# Walking a nanobody across a deazaflavin-dependent oxidoreductase

The target is a bacterial deazaflavin-dependent oxidoreductase of the nitroreductase family, possibly one domain of a longer protein. The binder is a nanobody of 116 residues. Every structure and every outcome below comes from a prediction model; nothing was measured in the laboratory.

Target sequence: MSDWNAQVIAEFRANGGKVGGPFEGAPMIIVHAVGAKTGAVREVPLVYLPEDDGTMVIIASAGGAPKHPAWYHNLKANPRIEVEVGTERFAVTAEEIRDEERDLLWERIVAWRPGFGEYQEKTDRIIPLFRLT

Starting nanobody: EVKLVESGGGLVQPGGSLRLSCAASGSITNFAELGWYRQTPGKQRDLVADIESDGSTNYGDSVKGRFTISRDNTKNTVYLQMNSLKPEDTAVYYCYGEITANIGYWGQGTQVTVSS

This is the structural model for those sequences.
């Protein structure tokens, strides 16, 4: 039995970047994160916020767990990565969004998907955001 | 619409054992990761154990060798077998289930009390 991430990625690739079930209608991205120590590439499926200018925002929520997800550290160490959106695969640079810009964007994210606000309530860490350009 | 429900908590003597269960219900039929965290008053939740859909496991340092996590994907259930319990293991234990690397769900928690 293949793991759940592998099933999600297979469906994403077979269906033009769309994944059904709990992800129906959600904008999905596959991030090819490069390991900070190993250099190995991990395929990380995420829900993302599309911006009007075509950039994309990803949220390092980890469900509100007390530590940042491993892919946060990988993107900090190796910010030039490839992503898959729709049927396309292309290079982006991940830049962490900070300070007042982060806080304003966070308000939009919570309005869009209130569940992210619930994650923030469970942790003292400030949930990081990356812009992919 | 997704619910995670813990069971199996309770009072146990030091050196005893408990088995926690967490069942998922609602529209989700599988998880990328299932796990257990625990929390004492005034502190953040700490990782106890997690298990990915491929069977890979990770444990907190204080529970290695004593606790075993397992999952039954046919029942959408994760288990935590806790052996050799110590008073320091007293906490509320929360189930956590992740469907993507940034979308997850928490249960309401079950109390485990190890009384000397």
């Amino acid at each position: 039995m293949s793991d759940w991430n592998a099933q999600v990625i297979a469906e994403f690739r077979a269906n033009g970047g769309k994944v059904g079930g709990p992800f129906e209608g959600a904008p999905m991205i596959i991030v090819h994160a490069v390991g900070a120590k190993t250099g190995a590439v991990r395929e990380v499926p995420l829900v993302y916020l599309p911006e009007d200018d075509g950039t994309m925002v990803i949220i390092a929520s980890a469900g509100g767990a007390p530590k940042h997800p491993a892919w946060y550290h990988n993107l900090k160490a190796n910010p030039r990565i490839e992503v898959e959106v729709g049927t396309e695969r292309f290079a982006v640079t991940a830049e962490e969004i900070r300070d007042e810009e982060r806080d304003l964007l966070w308000e939009r994210i919570v309005a869009w998907r209130p569940g992210f606000g619930e994650y923030q309530e469970k942790t003292d860490r400030i949930i990081p955001l990356f812009r992919l350009t | 619409e997704v619910k995670l429900v813990e069971s199996g908590g309770g009072l146990v003597q030091p050196g005893g054992s408990l088995r926690l269960s967490c069942a998922a219900s609602g529209s989700i039929t599988n998880f990328a990761e299932l796990g257990w965290y625990r929390q004492t008053p005034g502190k953040q939740r700490d990782l106890v154990a997690d298990i990915e859909s491929d069977g890979s496991t990770n444990y907190g340092d204080s529970v290695k060798g004593r606790f075993t996590i397992s999952r039954d994907n046919t029942k959408n259930t994760v288990y935590l077998q806790m052996n050799s319990l110590k008073p320091e293991d007293t906490a509320v234990y929360y189930c956590y289930g992740e469907i993507t690397a940034n979308i997850g769900y928490w249960g309401q928690g079950t109390q485990v009390t190890v009384s000397s």

Numbering runs sequentially along each chain, so nanobody positions may differ from standard antibody schemes.

In the starting pose, CDR3 does most of the work. Binder Y96 hydrogen-bonds through its side chain to the backbone of target A62, and N102 does the same to target V47 and I59. The backbones of I99, A101, N102 and G104 bond to target W4, P45, S61 and Y119 respectively. I103 sits against target V47 and F116. CDR1 leans on target P22 and W4 through I28, N30 and A32, while framework residues Y37, Q44, R45 and W106 line the edge formed by target G63, A65, P66 and K122.

Each candidate below is compared with the parent, the best design so far.

## S53→M + I99→D

In the parent, S53 in CDR2 only grazes target D3 and W4. I99 in CDR3 rests against target P22 and F23, and its backbone bonds to target W4. The candidate is predicted to bind far more weakly, so the parent stays. The model finds no dependable placement, leaving no new contacts to read. One plausible factor is the charge that aspartate brings to a spot where isoleucine met proline and phenylalanine, but the two mutations are not separated.

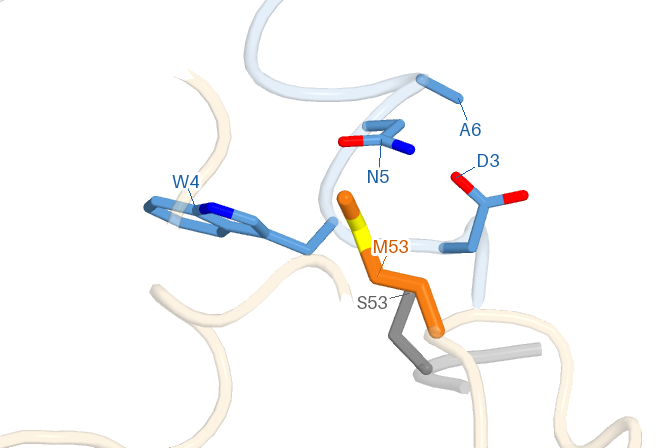
Close-up of S53→M near target D3, W4, N5 and A6, laid onto the parent's pose, with the old side chain gray, the new one orange and target residues blue. Throughout, dashed lines are the polar contacts of just the one model drawn; the description keeps to bonds found in a majority of the models.

## S53→D + T100→I

S53 again starts with only slight contact to target D3 and W4, and T100 in CDR3 touches target F23. This candidate is predicted to improve binding and becomes the new parent, carrying both mutations. The D53 side chain now bonds to the backbone of target D3 and W4, and I100 reaches target V8, F23, M28, P45 and L46. A larger, greasier side chain probably suits that mostly hydrophobic patch. Elsewhere, binder Q44 gains hydrogen bonds to target T123 and D124, while A32 loses its contact with W4. The credit belongs to the pair.

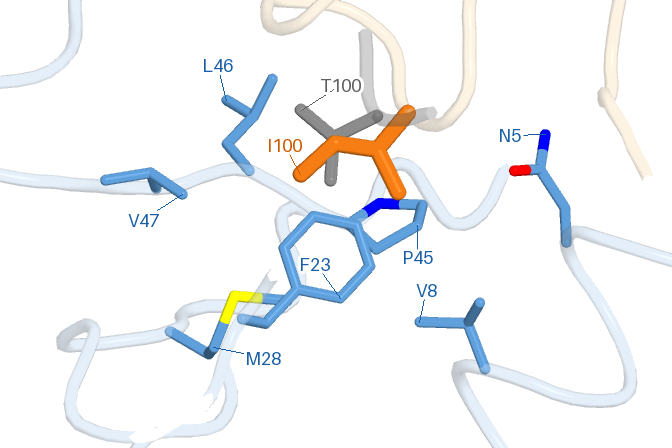
Close-up of T100→I among target N5, V8, F23, M28, P45, L46 and V47.

## Y105→D

Y105, near the end of CDR3, makes only marginal contact with target P22. With aspartate there, predicted affinity increases, and D105 joins the parent. D105 itself makes no steady contact with the target. The one gain is at a distance, where the backbone of binder N30 now bonds to target W4. The contacts do not really explain the improvement.

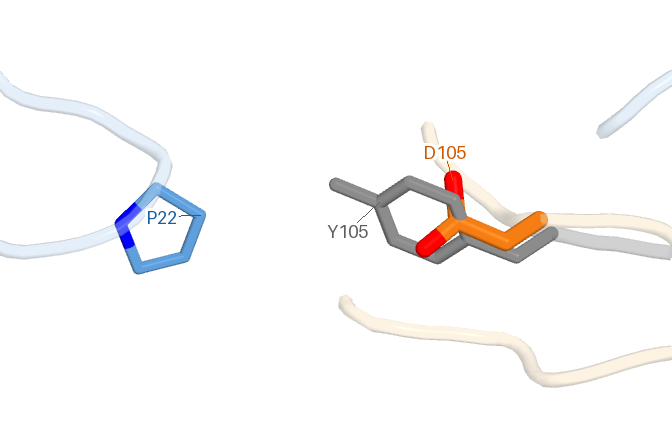
Close-up of Y105→D beside target P22.

## A32→N + G104→A

A32 in CDR1 lies lightly against target S2, W4 and N5. G104 in CDR3 offers only its backbone, bonded to target Y119. The candidate is expected to be a stronger binder than the parent and replaces it, with both mutations kept. The N32 side chain now hydrogen-bonds to target S2 and N5, including N5's backbone. A104 keeps the bond to Y119 and adds contact with target G63, though binder Y96 loses its own contact there. Asparagine can form side-chain hydrogen bonds that alanine cannot, which may help, but the share owed to each mutation is unknown.

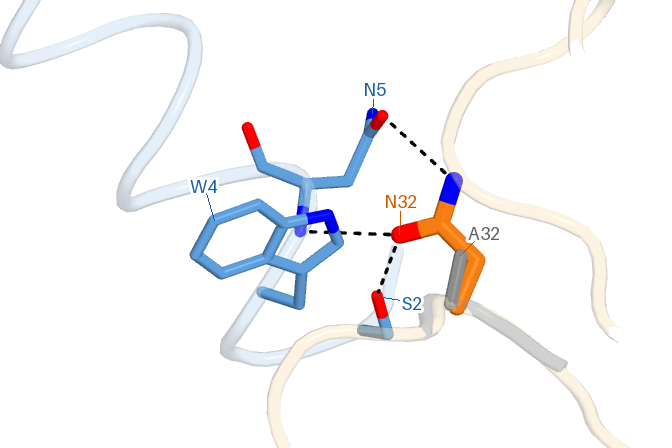
Close-up of A32→N beside target S2, W4 and N5.

## I99→G + I100→V

These neighbors are both buried against the target: I99 against W4 and F23, with its backbone bonded to W4, and I100 against V8, F23, M28, P45 and L46. Predicted affinity decreases sharply, and the parent is retained. No reliable pose emerges. Both mutations remove hydrophobic bulk, glycine far more than valine, so lost contact area is a reasonable suspect, without showing which change matters more.

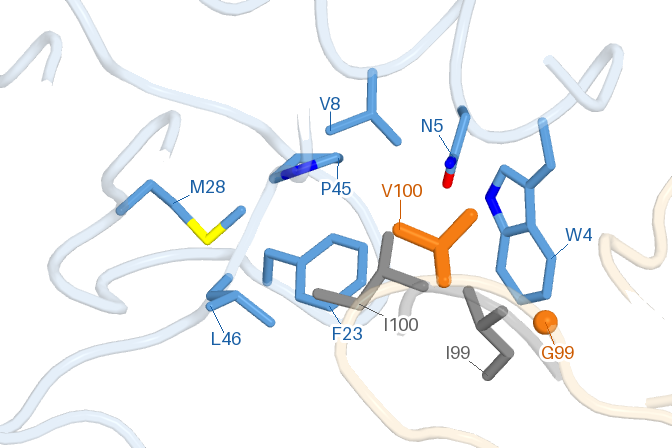
Close-up of I99→G + I100→V near target W4, N5, V8, F23, M28, P45 and L46.

## D105→Y

This mutation restores the starting residue at a position where the parent's D105 has no steady contact. The candidate is predicted to bind more weakly, so D105 stays. Y105 merely brushes target P22, and binder A104 loses its contact with target G63. The preference for aspartate over tyrosine thus appears in both directions, although the contacts give only a thin account of why.

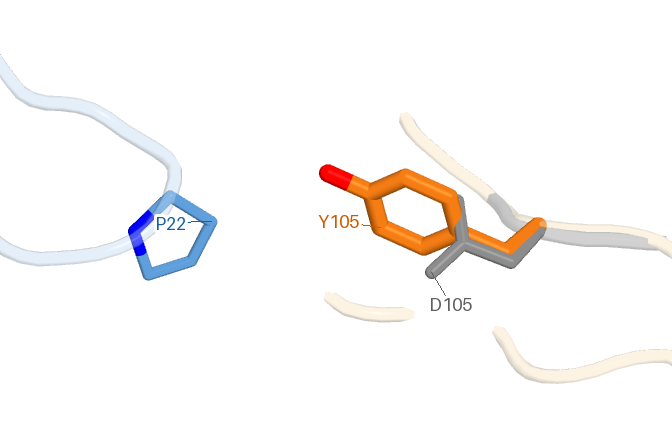
Close-up of D105→Y beside target P22.

## N102→D

N102 is a hub of CDR3. Its side chain bonds to the backbone of target V47 and I59, its backbone bonds to target S61, and it rests on target L46. The candidate's predicted affinity is about level with the parent's, and the parent is kept. D102 preserves everything except the bond to I59, while I100 loses touch with target M28. Aspartate is close to asparagine in size and still polar, which probably explains why it is tolerated.

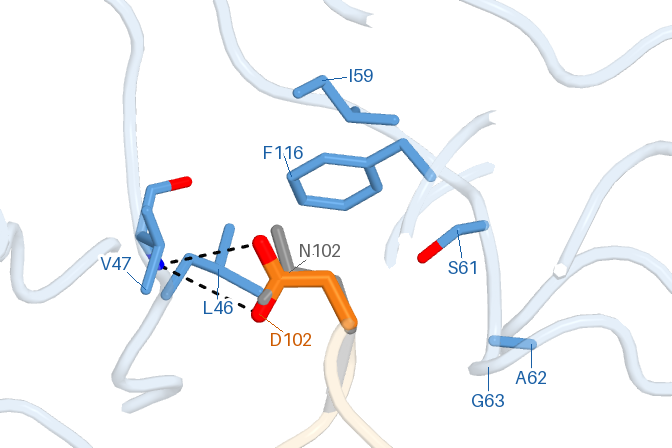
Close-up of N102→D near target L46, V47, I59, S61, A62, G63 and F116.

## N32→Y + N102→R

Both asparagines are well connected in the parent: N32 to target S2 and N5, N102 to target L46, V47, I59 and S61. The candidate is predicted to impair binding severely and is dropped. The model gives no trustworthy pose. Both replacements are much larger than asparagine, so crowding is a likely cause, at one position or both.

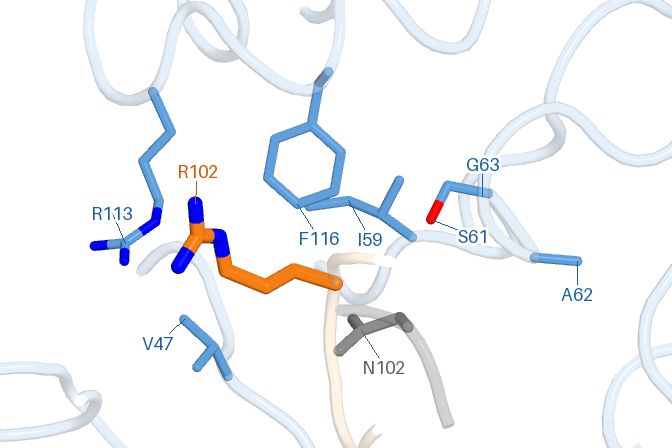
Close-up of N102→R near target V47, I59, S61, A62, G63, R113 and F116.

## F31→Y

F31 in CDR1 has only a glancing contact with target W4. The candidate scores level with the parent in predicted binding, so nothing is carried forward. Y31 makes the same glancing contact. Adding a hydroxyl to an aromatic ring at the margin of the interface seems to matter little.

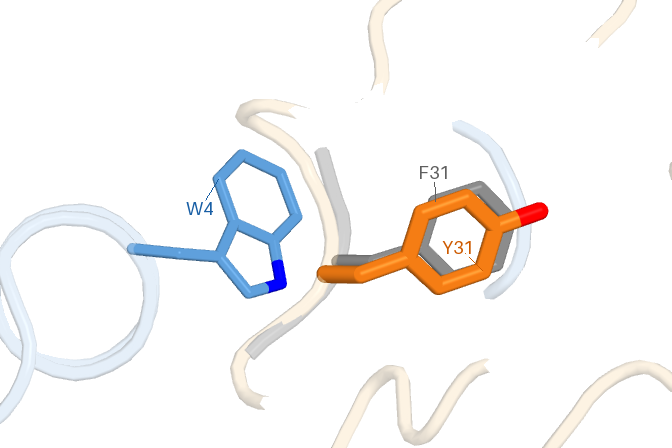
Close-up of F31→Y beside target W4.

## F31→E + D53→E

F31 still only skims target W4. D53 touches target S2 and bonds through its side chain to the backbone of D3 and W4, despite sitting close to D3's like charge. The candidate is expected to be a much weaker binder, and the parent stands. E31 and E53 make only faint contacts, with target S2 and with S2 and R42 respectively, and the hydrogen bonds of D53 are gone. Glutamate keeps the charge but is longer, so it may not fit where aspartate did; the swap at F31 could also contribute.

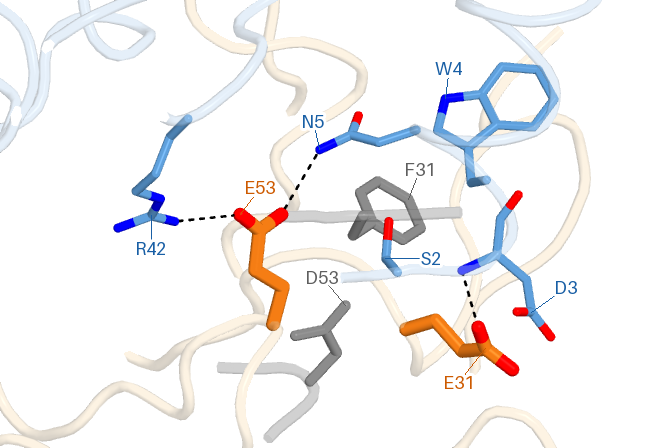
Close-up of F31→E + D53→E near target S2, D3, W4, N5 and R42, with the parent binder laid onto the new pose.

## I100→L

I100 fills the patch made by target V8, F23, M28, P45 and L46. Leucine leaves predicted affinity essentially unchanged, and the parent keeps its isoleucine. L100 holds all of those contacts but V8, while binder I103 loses target F23. The two side chains are equally greasy and similar in size, which fits the near tie.

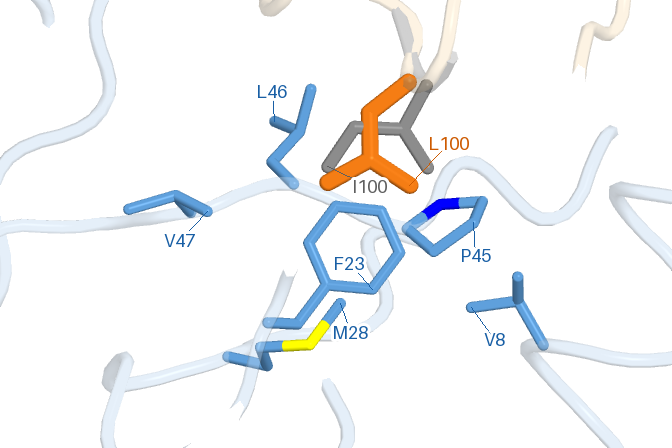
Close-up of I100→L among target V8, F23, M28, P45, L46 and V47.

## N32→R + I103→R

N32 hydrogen-bonds to target S2 and N5, and I103 nestles against target F23, V47 and F116. This candidate scores below the parent in predicted binding and is set aside. R32 keeps only contact with S2. R103 still touches V47 and gains a side-chain bond to the backbone of target P22, but loses F23 and F116. Placing a charge among hydrophobic residues is probably costly, though the loss at N32 may weigh as well.

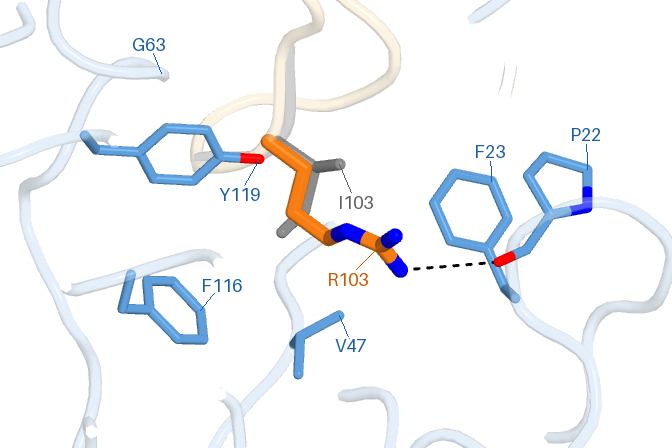
Close-up of I103→R near target P22, F23, V47, G63, F116 and Y119.

## Y96→H + I103→F

Y96 bonds through its side chain to the backbone of target A62, and I103 again sits against F23, V47 and F116. The candidate is predicted to bind far more weakly than the parent, which remains. H96 just grazes A62 and G63 without the hydrogen bond, and F103 keeps V47 and F116 but not F23. Contacts from D53 and I100 thin out too. Phenylalanine is hydrophobic but bulkier, so shape may count here; the pair leaves that open.

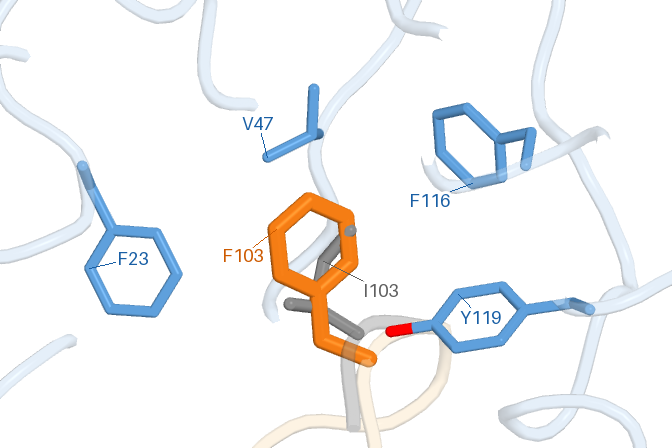
Close-up of I103→F near target F23, V47, F116 and Y119.

## I103→N

Here I103, with its contacts to target F23, V47 and F116, is changed alone. The mutation is predicted to impair binding, and isoleucine stays. N103 keeps F23 and gains a hydrogen bond to target Y119, but gives up V47 and F116. The new polar bond apparently does not repay the lost hydrophobic contact.

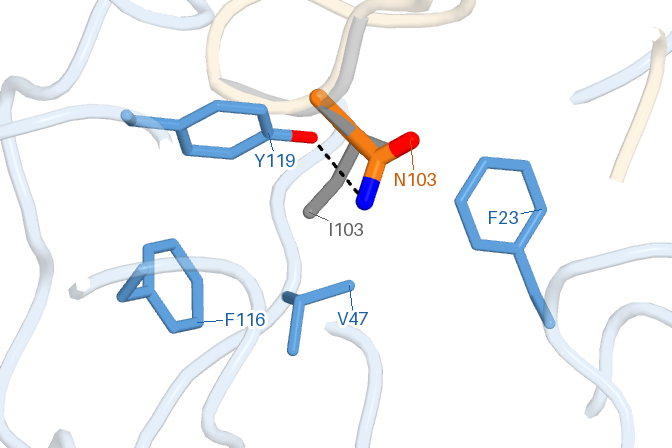
Close-up of I103→N near target F23, V47, F116 and Y119.

## I100→V + N102→L

I100 covers its hydrophobic patch, and N102 holds its bonds to target V47, I59 and S61. Predicted affinity falls steeply, and the parent is unchanged. No dependable pose is available. Leucine cannot make the side-chain hydrogen bonds of N102, a likely part of the loss, while the effect of valine remains unresolved.

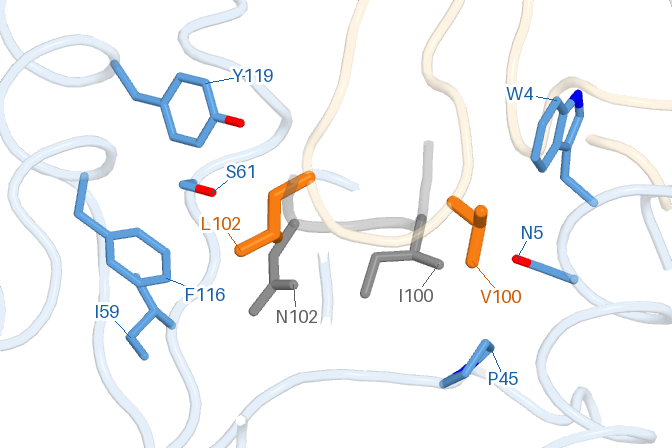
Close-up of I100→V + N102→L near target W4, N5, P45, I59, S61, F116 and Y119.

## The best design

The overall best is the parent set by A32→N + G104→A. It carries A32→N, S53→D, T100→I, G104→A and Y105→D, and is predicted to bind far more tightly than the starting nanobody.

Final nanobody: EVKLVESGGGLVQPGGSLRLSCAASGSITNFNELGWYRQTPGKQRDLVADIEDDGSTNYGDSVKGRFTISRDNTKNTVYLQMNSLKPEDTAVYYCYGEIIANIADWGQGTQVTVSS

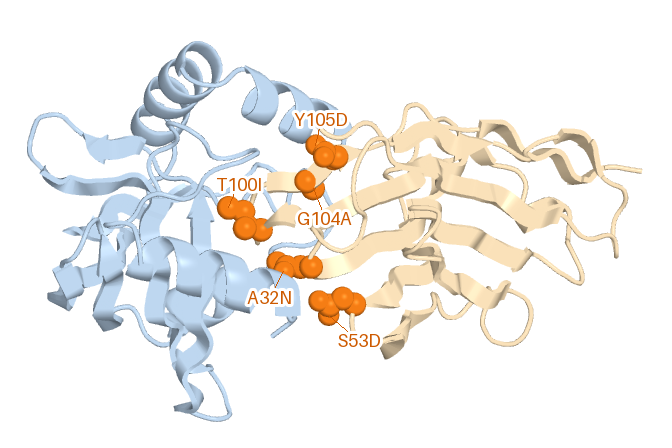
The whole final complex, with the target pale blue, the binder pale orange and the side chains that differ from the start shown as orange spheres.

## What this target wants from a binder

The predictions favor a hydrophobic CDR3 core set against target V8, F23, M28, P45, L46, V47 and F116. Position 100 accepts isoleucine or leucine; valine appears only in paired failures, so its own cost is unknown. Position 103 favors isoleucine: asparagine alone is worse, and arginine and phenylalanine also lose, though each came with a second mutation. I99 looks worth keeping, since aspartate and glycine both sit in failed pairs.

Around that core, the target's exposed backbone rewards compact polar side chains. Position 102 suits asparagine or aspartate, while arginine and leucine fail in company. Asparagine at 32 and aspartate at 53 belong to improved pairs, and their larger replacements, also tested in pairs, do worse. Y96 is best left alone, although histidine was never tried by itself.

At the margins, position 105 favors aspartate over tyrosine for reasons the contacts do not show, and position 31 takes phenylalanine or tyrosine equally well. The framework contacts from Y37, Q44, R45 and W106 were never varied, so their importance is untested. Above all, avoid putting charge or polarity into the greasy core, or bulk where a small polar residue already fits.